# Substitutions at the interface of a nanobody with a Saccharibacter peroxiredoxin

The target is a peroxiredoxin from Saccharibacter, and the sequence used may represent a single domain of the protein.

Target sequence: MSVLMYDVGITLSDCSWERHHHAFTLACSFLALNRSVLIFAGGRSVLTLSEKMEGLDGALSDDLLKARQIPSLRELRDAIISLGGAFMACETGMKMAGLSSDDLMAGIRVRGMVSFLTEVGSHPIMTL

The site is largely helical. One helical segment of the target supplies C28, S29, L31, A32 and L33, with N34 in the adjoining loop. Another supplies E75, L76, D78, A79, S82 and L83. Ahead of it in the chain lie the helical residues L65 and K66 and a loop running from Q69 to S72.

The binder is a nanobody (VHH) of 112 residues. Both chains are numbered sequentially, so no antibody numbering scheme applies.

Starting design: EVQLVESGGGLVQAGGSLRLSCVASGITVEDKFLAWYRQPPGNERDWVATIYKSLKLYADSVKGRFTVSRDNAKNTLYLQMNSLEPEDTATYYCWDYQNKIWGQGTLVTVSS

A model of the two together, with the target as the first chain:
């Protein structure tokens, strides 16, 4: 039995662009300090794990982000993966958002909350 | 083989500026997660800054004074250090998160 113990778990449950930008920045910060992170995208948070990354509330335009030297949400997601962070897409969230596995970026596992809890173990979990 | 070679260290007066370079070979810096760390004399290595594409993260002690950047054409990572303080005295290392490779370091000494 393989038990992967992440140092911190982060769970989200809505499609707020700004909340995800903050949460993904937090995840990148943990990873930059060599702390492993597992992110559970519940509800319509799964939209942030799709190839298109569309349907988020309150997204700032790419032009504005570039002009102000703010990383895009896609850049933050890519950074998390590059640093060895991981995502889980909630099974129920996929149904809520109308997504199939083909809509997700490669390598994203579709799991339930118990899988998330198992892989974080007794380590801290933050709900954002 | 991945290699990281730092340069640009030296002796500088407090309030001064210095730019460190980290030349990479065996990787392309454009798409890599890279960092600067520093090791003050007699202490452990401390994280300074991390860069990945547009993402730049800084330790609180250097925020506003240090800037990490890269030049993809020269395959080089930079650390611009302004308003230097004696507490910034350390050997500075670049770090490749994916390959787990350190450079050999470059010494920065800030005198009061």
């Amino acid at each position: 039995m393989s038990v992967l113990m992440y140092d911190v778990g982060i769970t989200l449950s809505d499609c707020s662009w700004e909340r995800h930008h903050h949460a993904f920045t937090l995840a990148c910060s943990f990873l930059a300090l060599n702390r492993s992170v597992l992110i559970f995208a519940g509800g319509r948070s799964v939209l942030t794990l799709s190839e298109k990354m569309e349907g988020l509330d309150g997204a700032l335009s790419d032009d504005l982000l570039k002009a102000r030297q703010i990383p895009s949400l896609r850049e933050l997601r890519d950074a998390i993966i590059s640093l060895g962070g991981a995502f889980m897409a909630c099974e129920t969230g996929m149904k809520m958002a109308g997504l199939s596995s083909d809509d997700l970026m490669a390598g994203i596992r579709v799991r339930g909350m118990v899988s998330f809890l198992t892989e974080v173990g007794s380590h801290p979990i933050m709900t954002l | 083989e991945v290699q990281l070679v730092e340069s640009g260290g030296g002796l500088v007066q407090a309030g001064g500026s210095l730019r460190l370079s980290c030349v990479a070979s065996g990787i392309t810096v454009e798409d890599k997660f890279l960092a600067w760390y520093r090791q003050p004399p007699g202490n452990e290595r401390d994280w300074v800054a991390t860069i990945y594409k547009s993402l730049k993260l800084y330790a609180d002690s250097v925020k506003g004074r240090f800037t990490v950047s890269r030049d993809n054409a020269k395959n080089t990572l930079y650390l611009q250090m302004n308003s230097l303080e004696p507490e910034d005295t350390a050997t500075y290392y670049c770090w490749d998160y994916q390959n787990k490779i350190w450079g050999q370091g470059t010494l920065v000494t800030v005198s009061s």

In the starting complex, CDR2 lies across the site. Its T50 rests on target A32, Y52 on target D78 and A79, and L55 on target C28 and L76, while S54 touches target P71 and hydrogen-bonds to E75. From CDR1, F33 contacts target A79 and L83. From CDR3, Y97 lies against target A32 and L83 and hydrogen-bonds to the A32 backbone. The framework contributes W47, against target L33, and Y37, hydrogen-bonded to target N34.

All structures and effects described here come from computation, and none has been confirmed by experiment. Each variant carries one substitution and is compared with the working design, meaning the best design up to that point.

## Positions 57 and 54 of CDR2

L57Y gives a large predicted loss. The binder's L57 only grazes target C28, S29 and A32, and with tyrosine in its place no reliable binding pose emerges. The longer, more rigid side chain may not fit beside this helix, although that cannot be checked without a pose. A residue with little contact is evidently not always free to change. Leucine is retained.

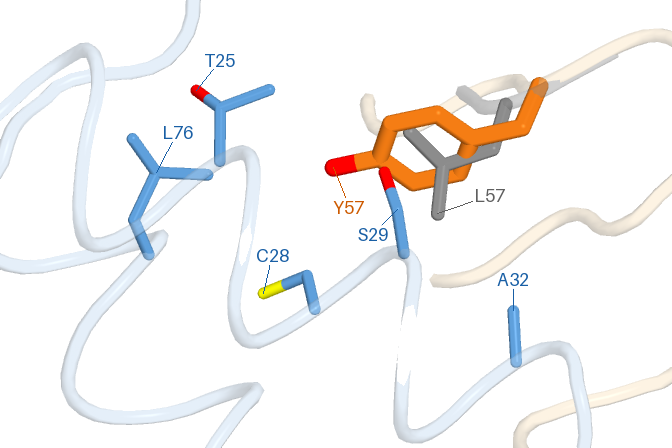
L57Y near target C28, S29 and A32, with the old side chain in gray, the new one in orange and target residues in blue. In every panel, a dashed line is a polar contact in that particular model; the text follows the consensus of the predictions, so the two can differ.

S54R is computed to be favorable. The binder's serine touches target P71 and hydrogen-bonds to E75. Arginine forms a salt bridge with E75, hydrogen-bonds to the backbone of target I70, and lies against K66, Q69, I70 and P71. Its length and its positively charged guanidinium group, which can donate hydrogen bonds in several directions, probably let it engage the acidic helix residue and the neighboring loop at once. R54 enters the working design.

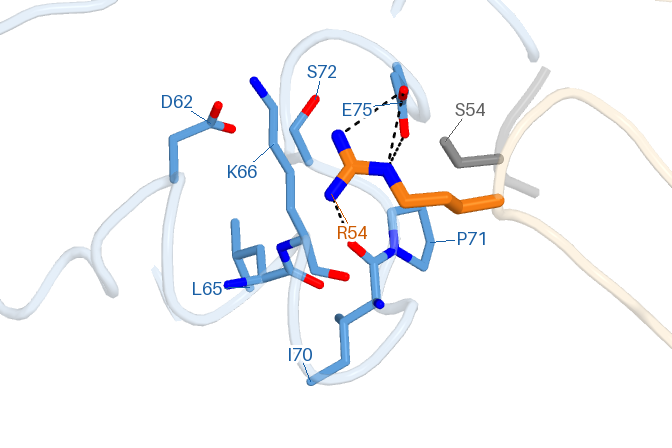
S54R among target K66, I70, P71 and E75.

## Position 33 of CDR1

F33S yields a predicted gain. The binder's phenylalanine makes nonpolar contact with target A79 and L83. Serine gives up A79, keeps L83 and settles against target S82, hydrogen-bonding to it through both side chain and backbone. Elsewhere in the binder, Y52 gains contact with target S82 and R54 now packs against target E75. Removing the ring appears to let the binder sit closer to this helix, where polar groups can pair. S33 is carried forward alongside R54.

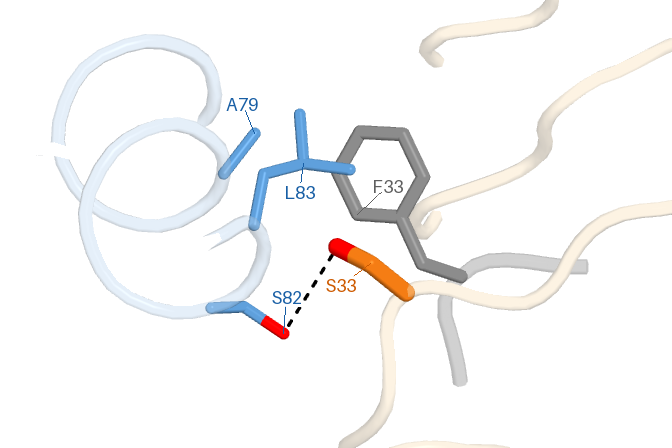
F33S beside target A79, S82 and L83.

## CDR2 against the two helices

A large predicted loss follows from T50P. The binder's T50, at the start of CDR2, rests on target A32, whereas the proline variant cannot be placed on the target with confidence. Proline has no backbone NH and restricts the backbone angles, so it may distort the strand that supports the rest of CDR2. Threonine stays.

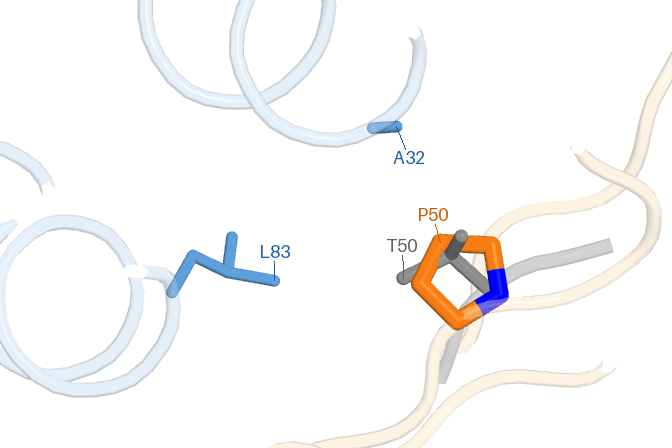
T50P with target A32 and L83.

L55F is computed to be unfavorable. The binder's leucine sits among target C28, P71 and L76, and phenylalanine keeps these partners while also reaching A79. Binder Y37 gains a hydrogen bond to the backbone of target A32, and binder W95 touches and hydrogen-bonds to target N34. However, R54 loses its hydrogen bond to the target I70 backbone and its packing against P71 and E75. The larger ring seems to shift the binder at the expense of the neighboring arginine, and L55 is kept.

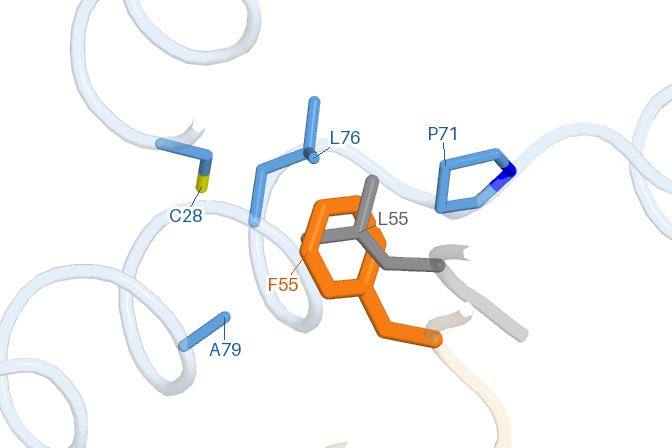
L55F among target C28, P71, L76 and A79.

Y52N produces a large predicted loss. In the working design, the ring of binder Y52 covers target D78, A79 and S82, but with asparagine the complex has no dependable pose. A short polar amide probably cannot replace the broad, flat surface that tyrosine presents to the helix. The substitution is dropped.

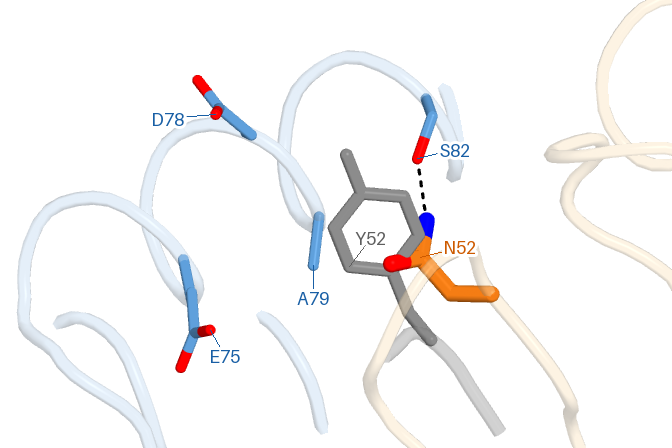
Y52N facing target E75, D78, A79 and S82.

Y52L is likewise computed to be strongly unfavorable. No trustworthy pose is found, so nothing can be identified that replaces the tyrosine's contacts with target D78, A79 and S82. Leucine is nonpolar, but it is branched and shorter than tyrosine, which suggests that hydrophobicity alone does not satisfy this position. Y52 remains.

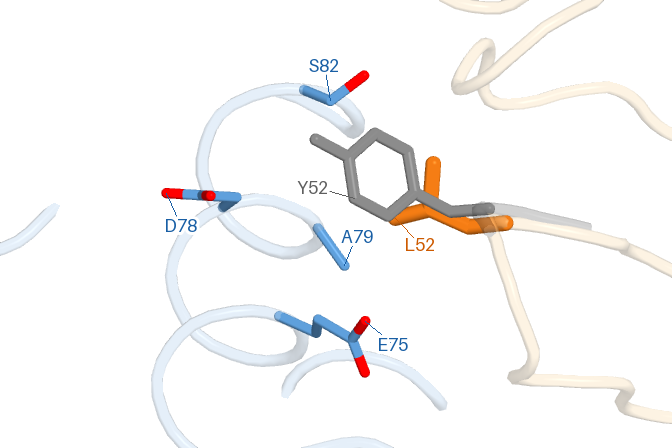
Y52L alongside target D78, A79 and S82.

## Contacts along the helix from target E75 to L83

For S33R the result is a large predicted loss. The binder's serine is hydrogen-bonded to target S82 and touches L83, while the arginine variant yields no convincing arrangement of the two proteins. Arginine can also donate hydrogen bonds, but it is far larger. Together with the earlier comparison against phenylalanine, this suggests that there is little room here. Serine is retained.

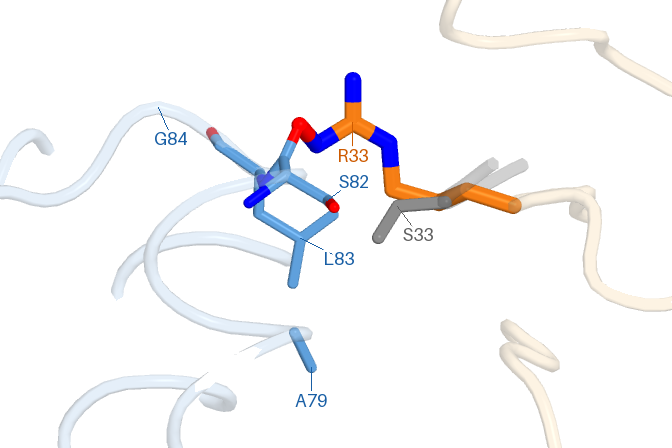
S33R near target A79, S82, L83 and G84.

R54Y leads to a predicted loss. The binder's arginine lies against target K66, P71 and E75, with a salt bridge to E75 and a hydrogen bond to the I70 backbone. Tyrosine makes no persistent contact with the target. Binder T50 also leaves target A32, and binder L55 leaves target C28. New contacts from binder Y37 to the target A32 backbone and from binder W95 to target N34 do not make up the difference. A neutral, rigid ring apparently cannot reproduce the arginine's charge and hydrogen-bonding geometry, so R54 stays.

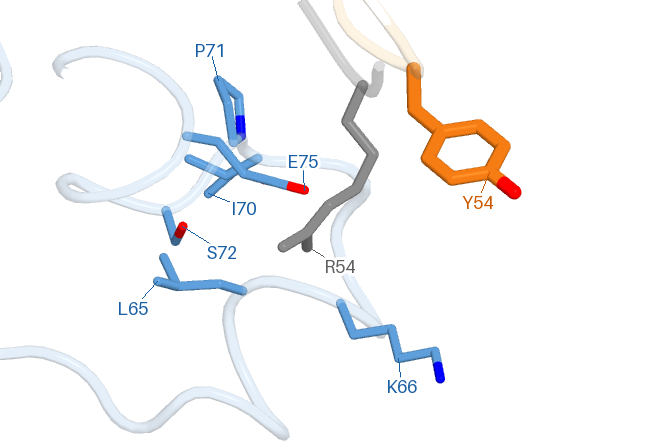
R54Y with target K66, I70, P71 and E75.

Y52F is computed to be unfavorable, though less so than the asparagine and leucine substitutions. Phenylalanine touches the same target residues as tyrosine: D78, A79 and S82. Binder R54 loses contact with target P71, and binder Y37 gains the hydrogen bond to the target A32 backbone. The ring appears to preserve much of what the position needs. No hydrogen bond to the target is seen for the tyrosine hydroxyl, so the contacts do not fully explain its advantage. The working design keeps tyrosine.

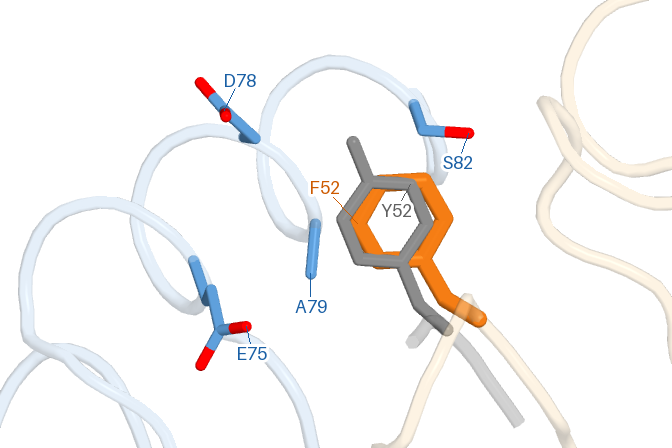
Y52F against target D78, A79 and S82.

## The CDR1 margin and the base of CDR2

K32T gives a predicted gain. At this CDR1 position of the binder, lysine and threonine both only brush target S82, and no other contact changes. The contacts therefore do not account for the result. A shorter, uncharged, β-branched residue might help to set the loop conformation next to binder S33, but this is conjecture. T32 joins S33 and R54 in the working design.

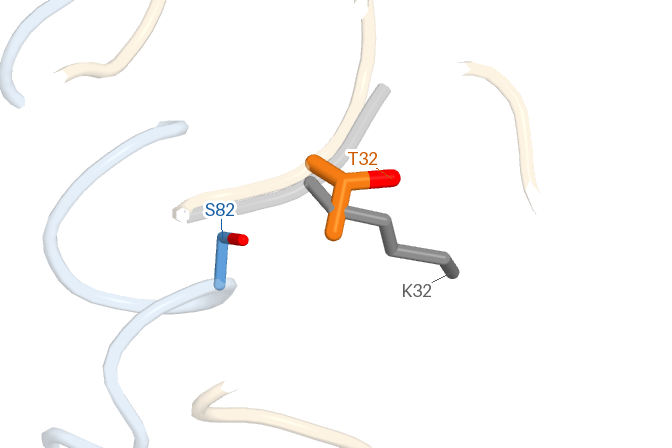
K32T near target S82.

T50P, now made with binder T32 present, is again computed to be strongly unfavorable. The threonine at position 50 still rests on target A32, and proline once more leaves the complex without a reliable pose. The repeated outcome is consistent with a backbone problem that the change in CDR1 does not relieve. T50 is kept.

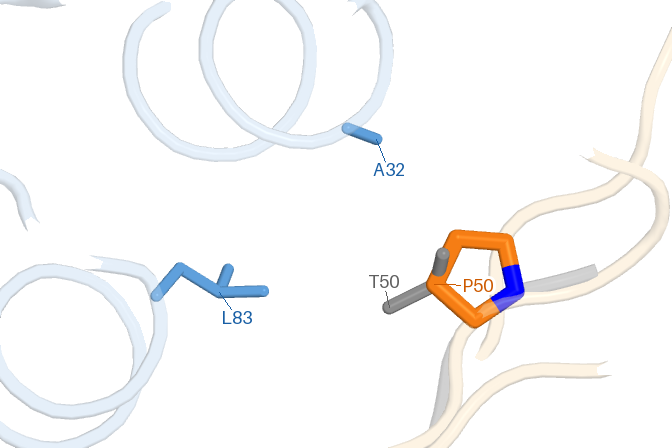
T50P beside target A32 and L83.

## The CDR2 and CDR1 contact surface

R54S, which restores the starting residue, incurs a predicted loss. The binder's serine hydrogen-bonds to target E75 through its side chain and backbone, but it lacks the arginine's salt bridge, its bond to the I70 backbone and its contacts with K66, I70 and P71. Binder L55 also loses target P71, while binder Y37 gains the bond to the target A32 backbone. Serine seems too short to link the helix to the loop. The comparison agrees with the earlier forward substitution, and arginine remains.

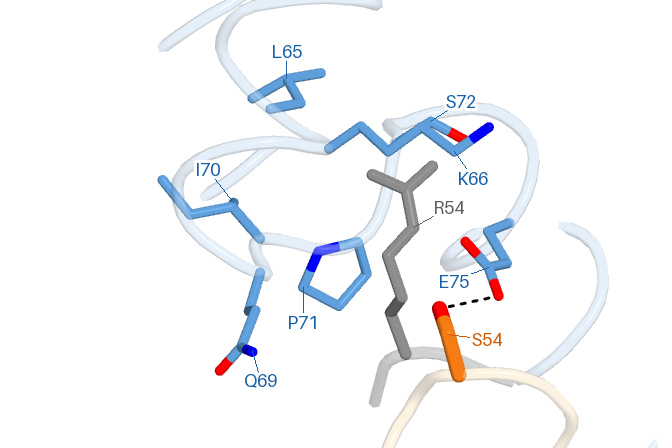
R54S among target K66, I70, P71 and E75.

A large predicted loss accompanies Y52W. Tryptophan contacts target D78, A79 and S82, just as tyrosine does, and binder S33 and Y37 gain hydrogen bonds to the backbones of target S82 and A32, respectively. The rest of CDR2 loosens, however: T50 leaves target A32, K53 leaves target E75 and R54 leaves target K66. The larger double ring may hold its own contacts only by displacing its neighbors. The variant is set aside.

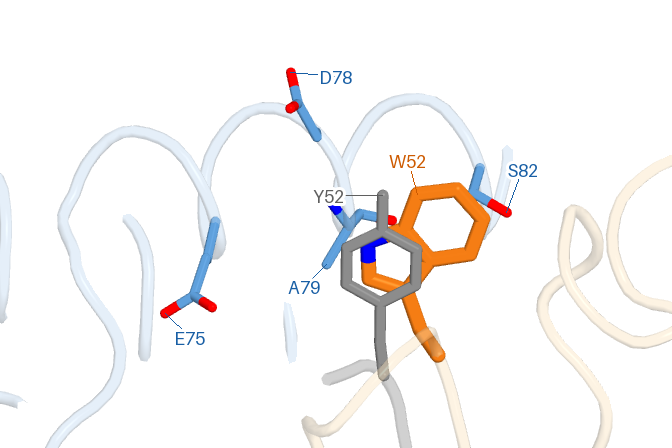
Y52W against target E75, D78, A79 and S82.

Y52M is computed to be markedly unfavorable. Methionine keeps target A79 but exchanges D78 and S82 for the nonpolar C28 and L83. Binder S33 loses its backbone hydrogen bond and packing with target S82, and binder R54 loses packing with target I70, although binder L57 gains target S29. The flexible side chain appears to turn toward the hydrophobic surface between the helices, leaving the face that tyrosine covers. Y52 is retained.

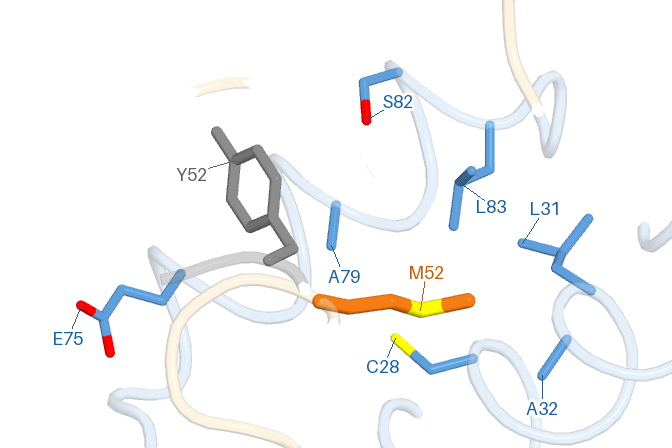
Y52M among target C28, A79, S82 and L83.

R54K results in a predicted loss. Lysine preserves the positive charge but has no stable target contact, so the salt bridge to target E75 and the bond to the I70 backbone both disappear. Binder T50, K53 and L55 lose target A32, E75 and C28, respectively, while binder Y37 picks up the target A32 backbone and binder W95 touches target N34. Charge alone thus seems insufficient, and the reach and shape of the guanidinium group probably matter too. Arginine stays.

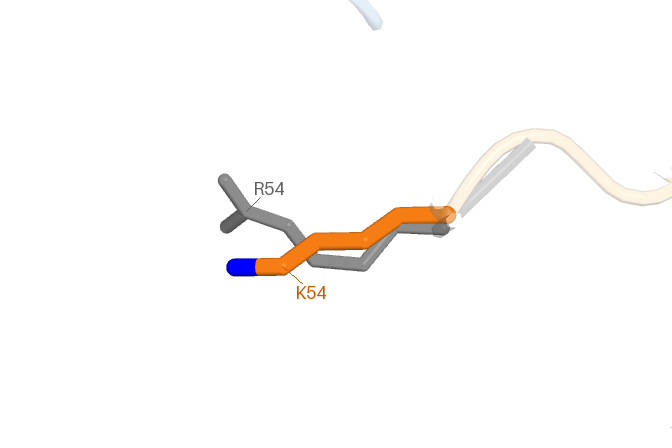
R54K, with the old binder laid onto the new pose and no target residue close enough to be drawn.

The reversion S33F gives a large predicted loss. The binder's phenylalanine returns to target A79 and L83, and the hydrogen bonds to target S82 are gone. Binder Y52 loses target D78 and S82, and binder W47 loses target A32, with only a contact from binder L57 to target S29 in return. As before, bulk at position 33 seems to keep the binder from settling against the helix. S33 is kept.

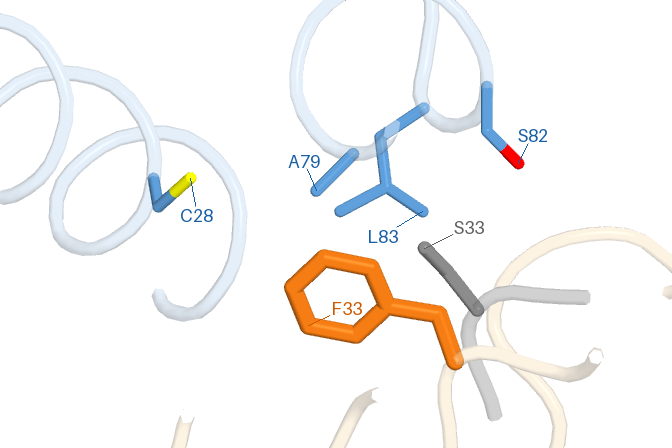
S33F with target C28, A79, S82 and L83.

## The resulting interface

The best design overall carries K32T, F33S and S54R. It represents a large predicted gain over the starting design, and its interface is modelled with confidence.

Final design: EVQLVESGGGLVQAGGSLRLSCVASGITVEDTSLAWYRQPPGNERDWVATIYKRLKLYADSVKGRFTVSRDNAKNTLYLQMNSLEPEDTATYYCWDYQNKIWGQGTLVTVSS

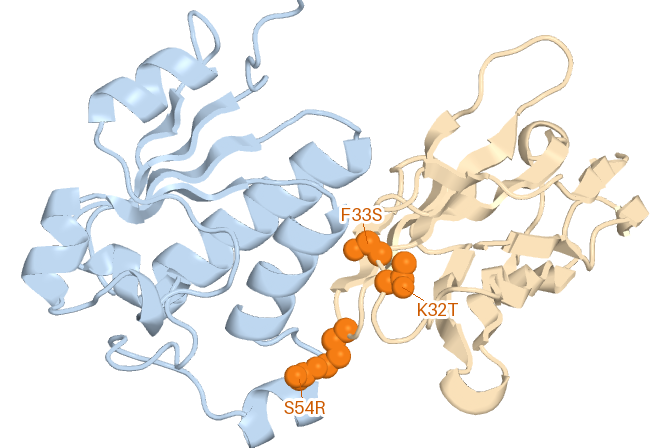
The whole final complex, with the target in pale blue, the binder in pale orange and the side chains that differ from the start as orange spheres.

The predictions favor an interface carried mainly by binder positions 33, 52 and 54. Position 33 calls for a small polar residue, with serine hydrogen-bonding to target S82. Position 52 prefers tyrosine lying across target D78, A79 and S82, and phenylalanine is the least costly alternative tried. Position 54 favors arginine, which links target E75 to the I70 backbone in a way that serine, tyrosine and lysine do not.

Around these, the predictions favor leucine over phenylalanine at binder position 55, against target C28, P71 and L76. They favor threonine at position 50, against target A32, and threonine over lysine at position 32, for reasons the contacts leave unclear. Binder Y37, W47 and Y97 contact the target between A32 and N34, and binder K53 touches target E75, but these positions were not varied and their preferences are unknown.

The predictions disfavor proline at binder position 50, large side chains at 33, tyrosine at 57, and tryptophan or the tested nonaromatic residues at 52. An added contact is also not enough in itself. The bond from binder Y37 to the target A32 backbone appears repeatedly in variants with a predicted loss, so a new contact is best judged together with what the rest of the interface gives up, particularly around binder S33 and R54.